# Nanobody substitutions against an adhesin biosynthesis transcription regulatory protein

Target sequence: MKKLRGIPLPEEKQGLVRYTCLCYRDLPKYTQEKIQRLCCEAGGAYSAALWEVMCTRETVTAIALRHHVGESTLYRARKEFYVRWFRKR

Starting nanobody (VHH): QVQLQESGGGLVQPGGSLRLSCAASGGTLDDYYSSWVRQAPGEGREWVSSILSIPNPTFYADSVKGRFTIARDNVKNTLYLLMDSLKSDDTAVYYCAKKSVDRGGYSSVHWGQGTQVTVSS

Predicted complex (target, then binder):
Amino acid sequence: MKKLRGIPLPEEKQGLVRYTCLCYRDLPKYTQEKIQRLCCEAGGAYSAALWEVMCTRETVTAIALRHHVGESTLYRARKEFYVRWFRKR
Amino acid sequence: QVQLQESGGGLVQPGGSLRLSCAASGGTLDDYYSSWVRQAPGEGREWVSSILSIPNPTFYADSVKGRFTIARDNVKNTLYLLMDSLKSDDTAVYYCAKKSVDRGGYSSVHWGQGTQVTVSS
Repeated sequence: MKKLRGIPLPEEKQGLVRYTCLCYRDLPKYTQEKIQRLCCEAGGAYSAALWEVMCTRETVTAIALRHHVGESTLYRARKEFYVRWFRKR
Repeated sequence: QVQLQESGGGLVQPGGSLRLSCAASGGTLDDYYSSWVRQAPGEGREWVSSILSIPNPTFYADSVKGRFTIARDNVKNTLYLLMDSLKSDDTAVYYCAKKSVDRGGYSSVHWGQGTQVTVSS
């Protein structure tokens, strides 16, 4: 996985988050619920779009088009998702 | 064209429960994205909850998290909103909305007529 600039996490932590999310269907329920919760916290009304960003291989451009939301909004939500993943509950 | 019909609204006391239903015809609810949206008098529409197609992740606004549950019954082609621990702030018209994606990747939204929920002491 390519490291994302502007996200204050090392490549290994970004990779952990990304590949965990890509395996969504096979994750235990508590991890699926964490992903859903973080999508809501970081994405608000765009939580479903953010879920597609993290849990599918679809482009941000295609997702933004389908949800009638700006790409910059999804990029900001994605950054917040990564940061929150490691935050203590 | 998909048609959406909400039901189950009514008058309830604070702390009470209701189940809203949204029956779909002319199309399936399980082909992308279904939502509940509410509108209180004099306010804009507020997103409440969504469920996507398989693997069916669910999402909730902060104001309803832990109290409301979205569910979809694909056999009955019906979307539900189970509302517990109702508060006066939940008073609104609740709309079922369904998002579909066409062949070009563009989405369209279909709305029901709404069902009134009133929470009063």

Numbering is sequential along each chain and follows no antibody scheme. The site was mostly helical. The nanobody's CDR2 covered a largely nonpolar patch around target A48 and W51, while CDR1 and CDR3 met a more polar region at target E52, R66, H67 and H68.

All structures and outcomes here were predicted by a model, and none was tested experimentally. Each mutant was built on and compared with the best nanobody so far, called the template.

## CDR2 and the target W51 patch

P57->V was a large predicted loss for binding. Binder P57 had rested against target Q36 and W51, and the mutant could not be placed reliably. Valine is also nonpolar, so proline's ring shape or backbone constraint may have mattered.

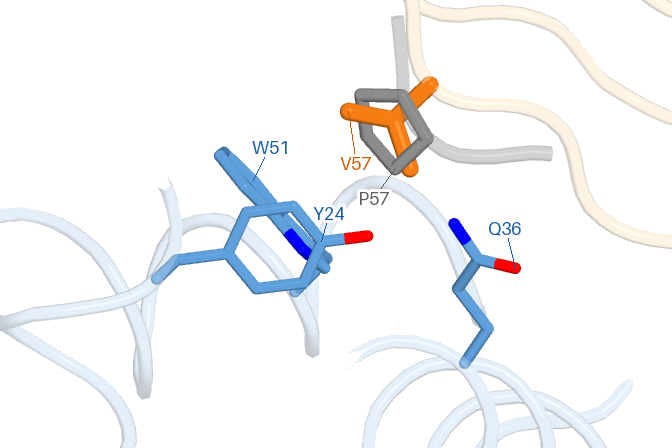
P57->V, with the old side chain in gray, the new one in orange, and target Y24, Q36 and W51 in blue. In every panel, a dashed line is a polar contact in that particular model; the text follows the consensus of the predictions, so the two can differ.

Per the model, P55->L/G105->Y probably lowered affinity sharply. Binder P55 had lain against target Y24, R25 and W51, while G105 in CDR3 only grazed target R66. No dependable complex emerged, and the effects of the two bulkier residues could not be separated.

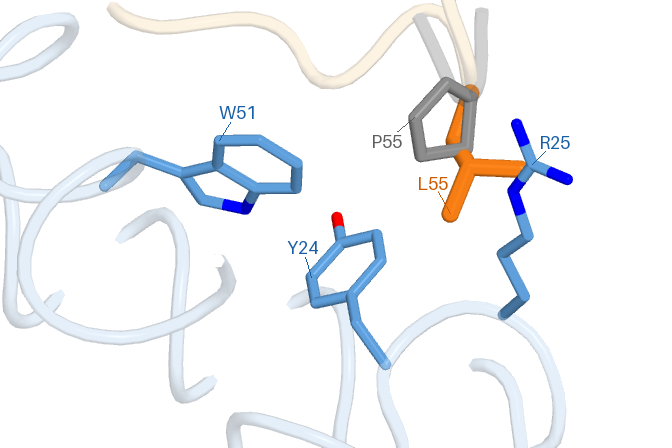
P55->L overlaid on the template's pose, with target Y24, R25 and W51.

The L52->K mutant seemed, in the prediction, to bind far less strongly than the template, and its placement was uncertain. Binder L52 had contacted target A48 and W51, where burying a charged amine would plausibly be costly.

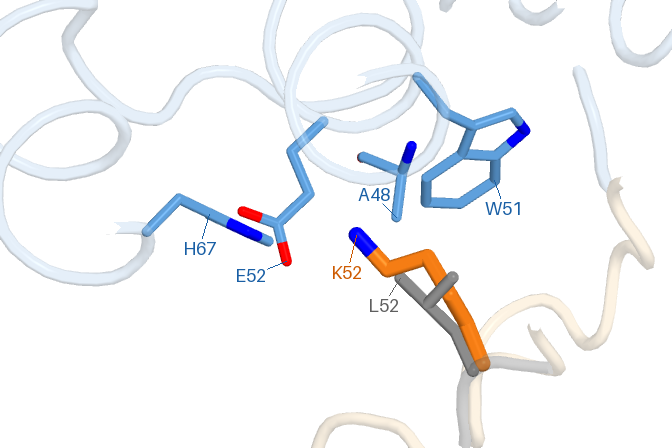
L52->K overlaid on the template's pose, with target A48, W51, E52 and H67.

T58->N/K99->Y was expected to weaken the complex greatly. Binder T58 had hydrogen-bonded to target Q36 through both backbone and side chain, whereas binder K99 only brushed target R66 and H67. With no trustworthy structure, either substitution could have been responsible.

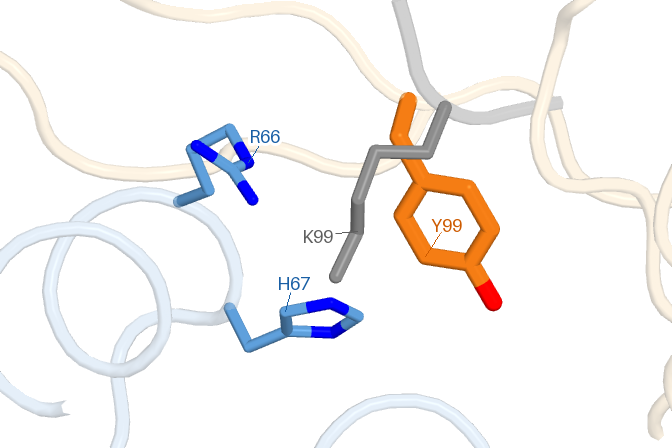
K99->Y overlaid on the template's pose, with target R66 and H67.

F59->L/Y106->D was a severe computed loss and left no clear binding mode. Binder F59 had nestled among target Q36, C39, C40, S47, A48 and W51, and binder Y106 against target L65. Losing aromatic surface at either position could explain the result.

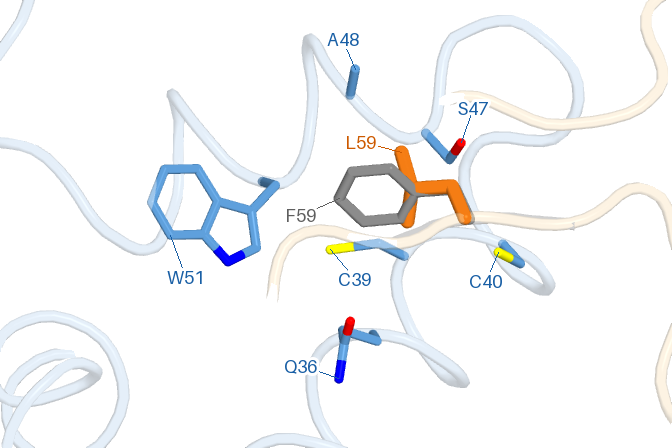
F59->L overlaid on the template's pose, with target Q36, C39, C40, S47, A48 and W51.

According to the model, P57->R probably cut affinity steeply. Nothing reliable replaced the proline's contacts with target Q36 and W51. A long, charged residue had now fared like valine, again suggesting a need for proline's compact ring.

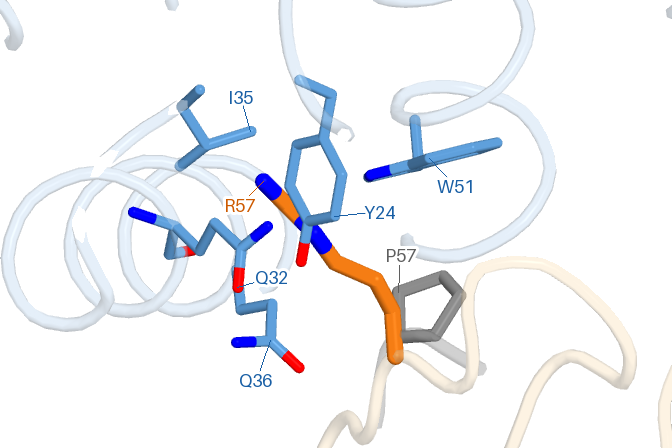
P57->R overlaid on the template's pose, with target residues including I35, Q36 and W51.

## CDR1 and CDR3 around target H67

Y33->A appeared to bind much more weakly than the template in the model, which found no convincing complex. Binder Y33 had leaned on target A48 and H67, probably beyond a methyl group's reach.

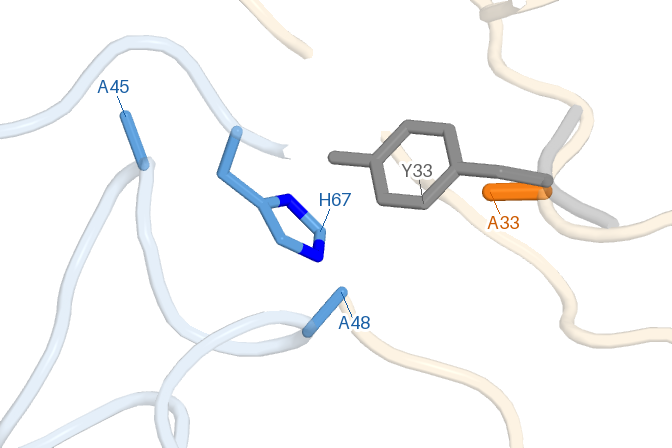
Y33->A overlaid on the template's pose, with target A45, A48 and H67.

Y33->M was expected to destabilize the complex severely, and it too lacked a reliable placement. A flexible hydrophobic chain apparently could not stand in for tyrosine against target A48 and H67.

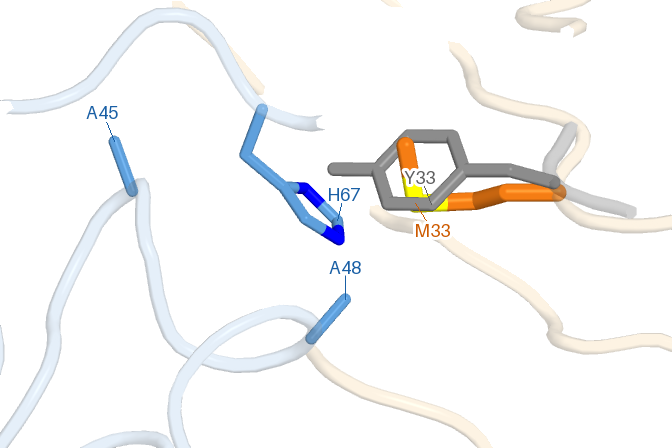
Y33->M overlaid on the template's pose, with target A45, A48 and H67.

S107->N was a predicted loss for binding. Asparagine preserved the contact with target R66 and the hydrogen bond to its backbone, but the hydrogen bonds to target H68 disappeared. Serine's short hydroxyl side chain seemed better matched to that spacing. The starting design remained the template.

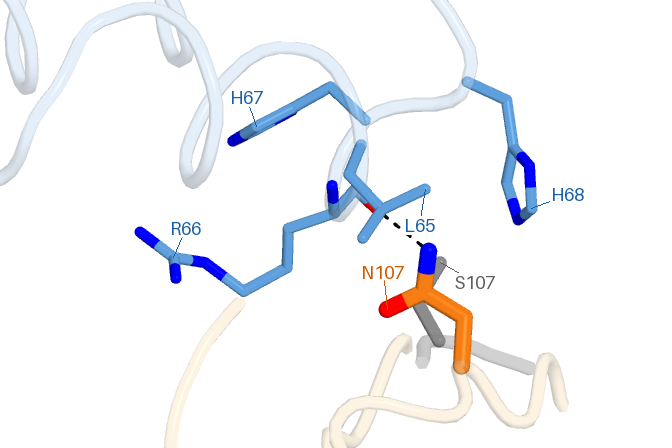
S107->N beside target L65, R66, H67 and H68.

Per the model, Y33->E probably boosted affinity, and this mutant became the template. Glutamate only skimmed target A48 and H67, where tyrosine had sat closely, but binder K99 gained a hydrogen bond to target H67. Given the alanine and methionine results, simply removing the ring could not explain the gain. The carboxylate may have helped orient binder K99.

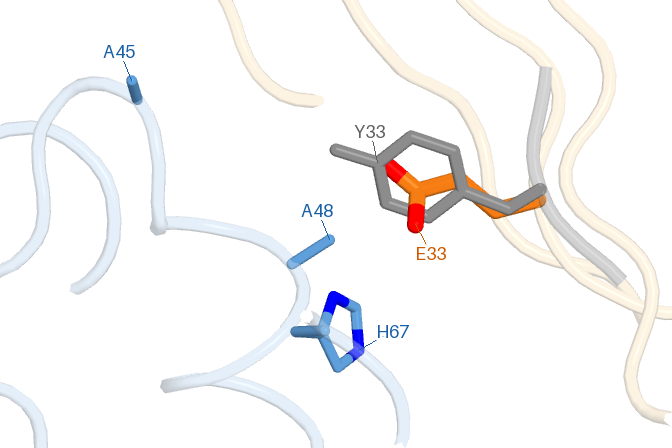
Y33->E beside target A45, A48 and H67.

## The CDR2 core and CDR3 contacts

F59->M/Y106->M seemed to bind far less strongly than the template when modelled, with no settled orientation. Binder F59 had filled the space between target C39 and W51, and binder Y106 had met target L65. Nonpolar character alone was apparently insufficient at one or both positions.

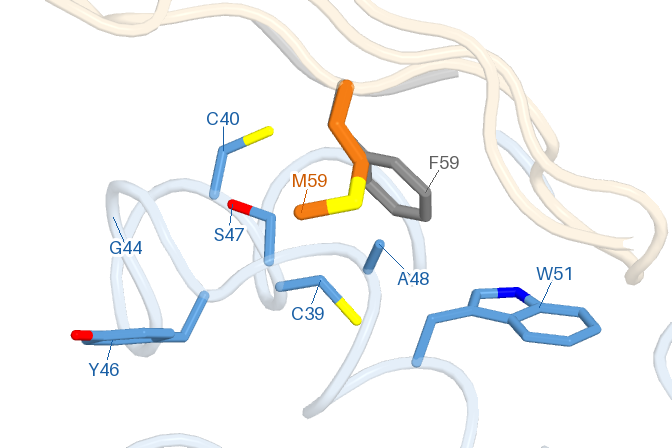
F59->M overlaid on the template's pose, with target residues including C39, C40, A48 and W51.

L52->F/T58->S was expected to weaken the complex substantially and gave no credible arrangement. Phenylalanine might have crowded target A48 and W51 where leucine fitted, or serine might have held target Q36 less firmly than threonine. Neither was tried alone.

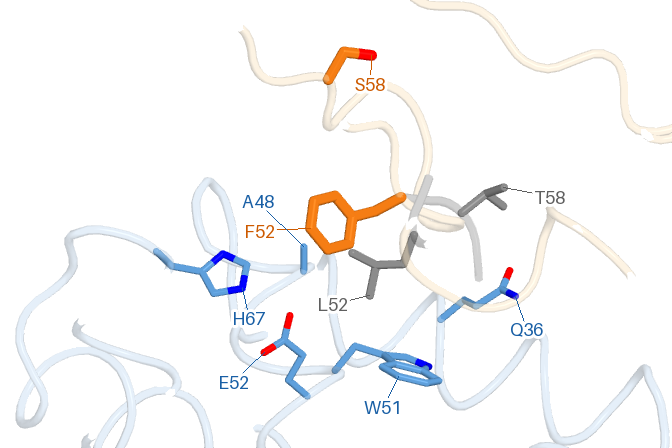
L52->F/T58->S beside target Q36, A48, W51, E52 and H67.

P57->Y/K99->H was a major predicted loss, with the binding geometry unresolved. It removed both the proline against target Q36 and W51 and the lysine bonded to target H67. The earlier mutants made loss of the proline a likely cause, though histidine could have contributed.

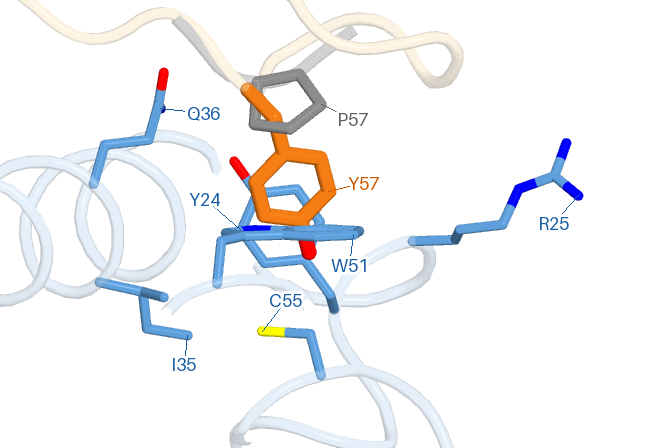
P57->Y overlaid on the template's pose, with target residues including Y24, Q36 and W51.

## The edges near target H68 and Y24

The model indicated that V109->D probably raised affinity, and it was carried forward. Valine had made no steady target contact, and aspartate only just reached target H68. Binder K99 switched its hydrogen bond from target H67 to the backbone of target R66. Meanwhile, binder Y106 left target L65, and the backbone of binder S107 lost its bond to target H68. These mixed changes did not clearly explain the gain.

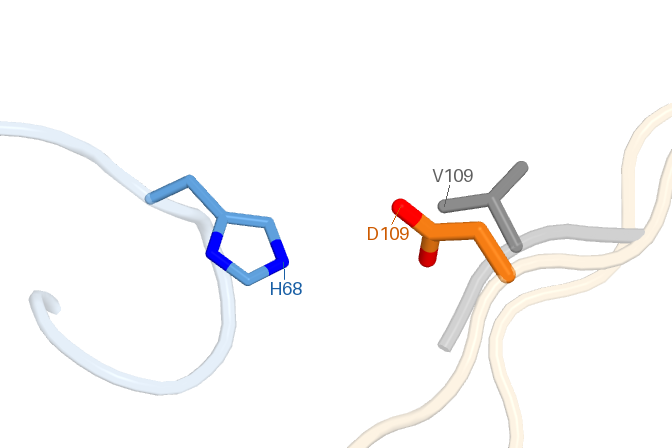
V109->D beside target H68.

S34->A/P55->G appeared in the prediction to bind more strongly than the template, and replaced it. Binder position 34 had no steady target contact before or after. Glycine gave up most of proline's contact with target Y24, R25 and W51, but binder I54 now settled against target W51. A more flexible loop may have allowed this, although neither substitution could be credited alone.

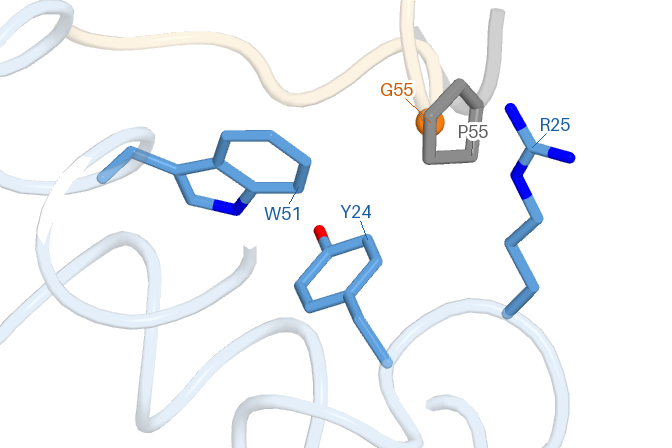
P55->G beside target Y24, R25 and W51.

S107->W was expected to weaken the complex greatly. Tryptophan still lay against target R66 but lost serine's hydrogen bonds to that residue's backbone and to target H68. Binder Y32 also lost its hold on target E52 and its hydrogen bond to target R66, suggesting that the bulky ring disturbed the wider polar network.

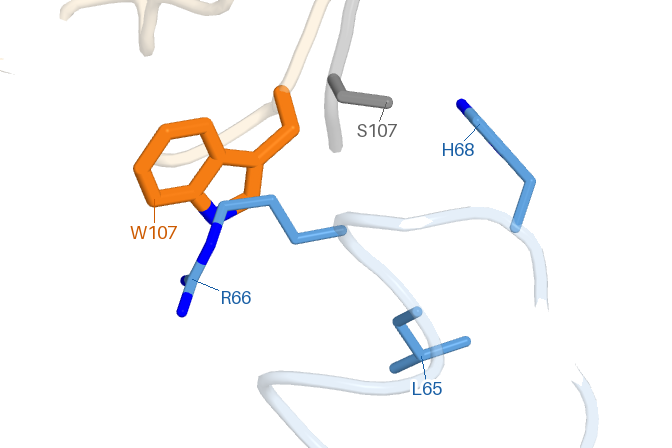
S107->W beside target L65, R66 and H68.

G55->R was roughly binding-neutral in the model, so glycine stayed. Arginine restored close contact with target Y24, R25 and W51, and binder K99 came to rest against target H67. Placing a positive charge near target R25 may have offset those additions.

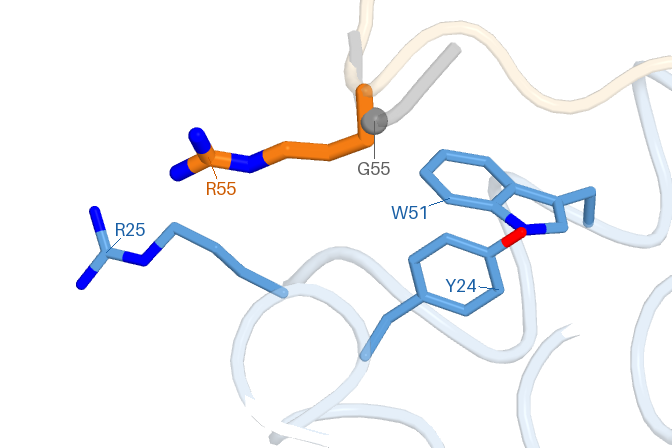
G55->R beside target Y24, R25 and W51.

## The whole interface

The best design carried Y33->E/S34->A/P55->G/V109->D and was predicted to bind far better than the starting nanobody, with a confidently modelled interface.

Final sequence: QVQLQESGGGLVQPGGSLRLSCAASGGTLDDYEASWVRQAPGEGREWVSSILSIGNPTFYADSVKGRFTIARDNVKNTLYLLMDSLKSDDTAVYYCAKKSVDRGGYSSDHWGQGTQVTVSS

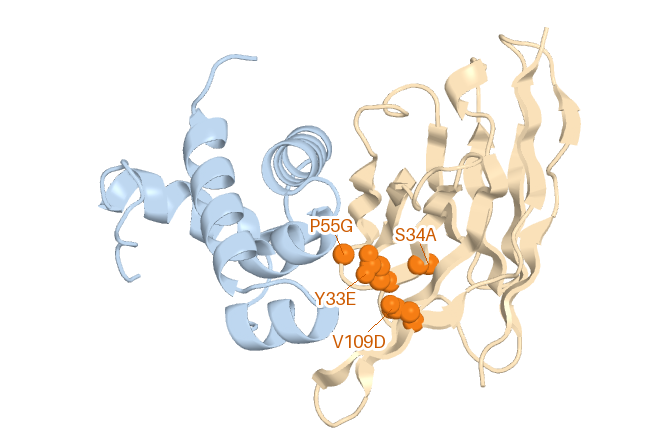
The final complex, with the target in pale blue, the binder in pale orange and the side chains that differ from the start as orange spheres.

The predictions favored a closely fitted nonpolar surface against target W51 and its neighbors, built from the binder's aliphatic L52 and I54, rigid P57 and aromatic F59. Alongside it, binder T58 hydrogen-bonded to target Q36, and framework W47 covered target G44 and A45. Every mutant that altered binder L52, P57, T58 or F59 fared far worse, although only L52 and P57 were changed alone.

On the polar side, the predictions favored binder Y32 bonding to target E52, R66 and H67, binder V101 against target R66, and a small hydroxyl side chain at binder 107 linking target R66 and H68. Gains came from residues that ended with little direct contact: acidic side chains at binder 33 and 109, and alanine at 34 together with glycine at 55. The changes to avoid, per the model, were lysine at binder 52, replacement of proline at 57, alanine or methionine at 33, and larger side chains at 107.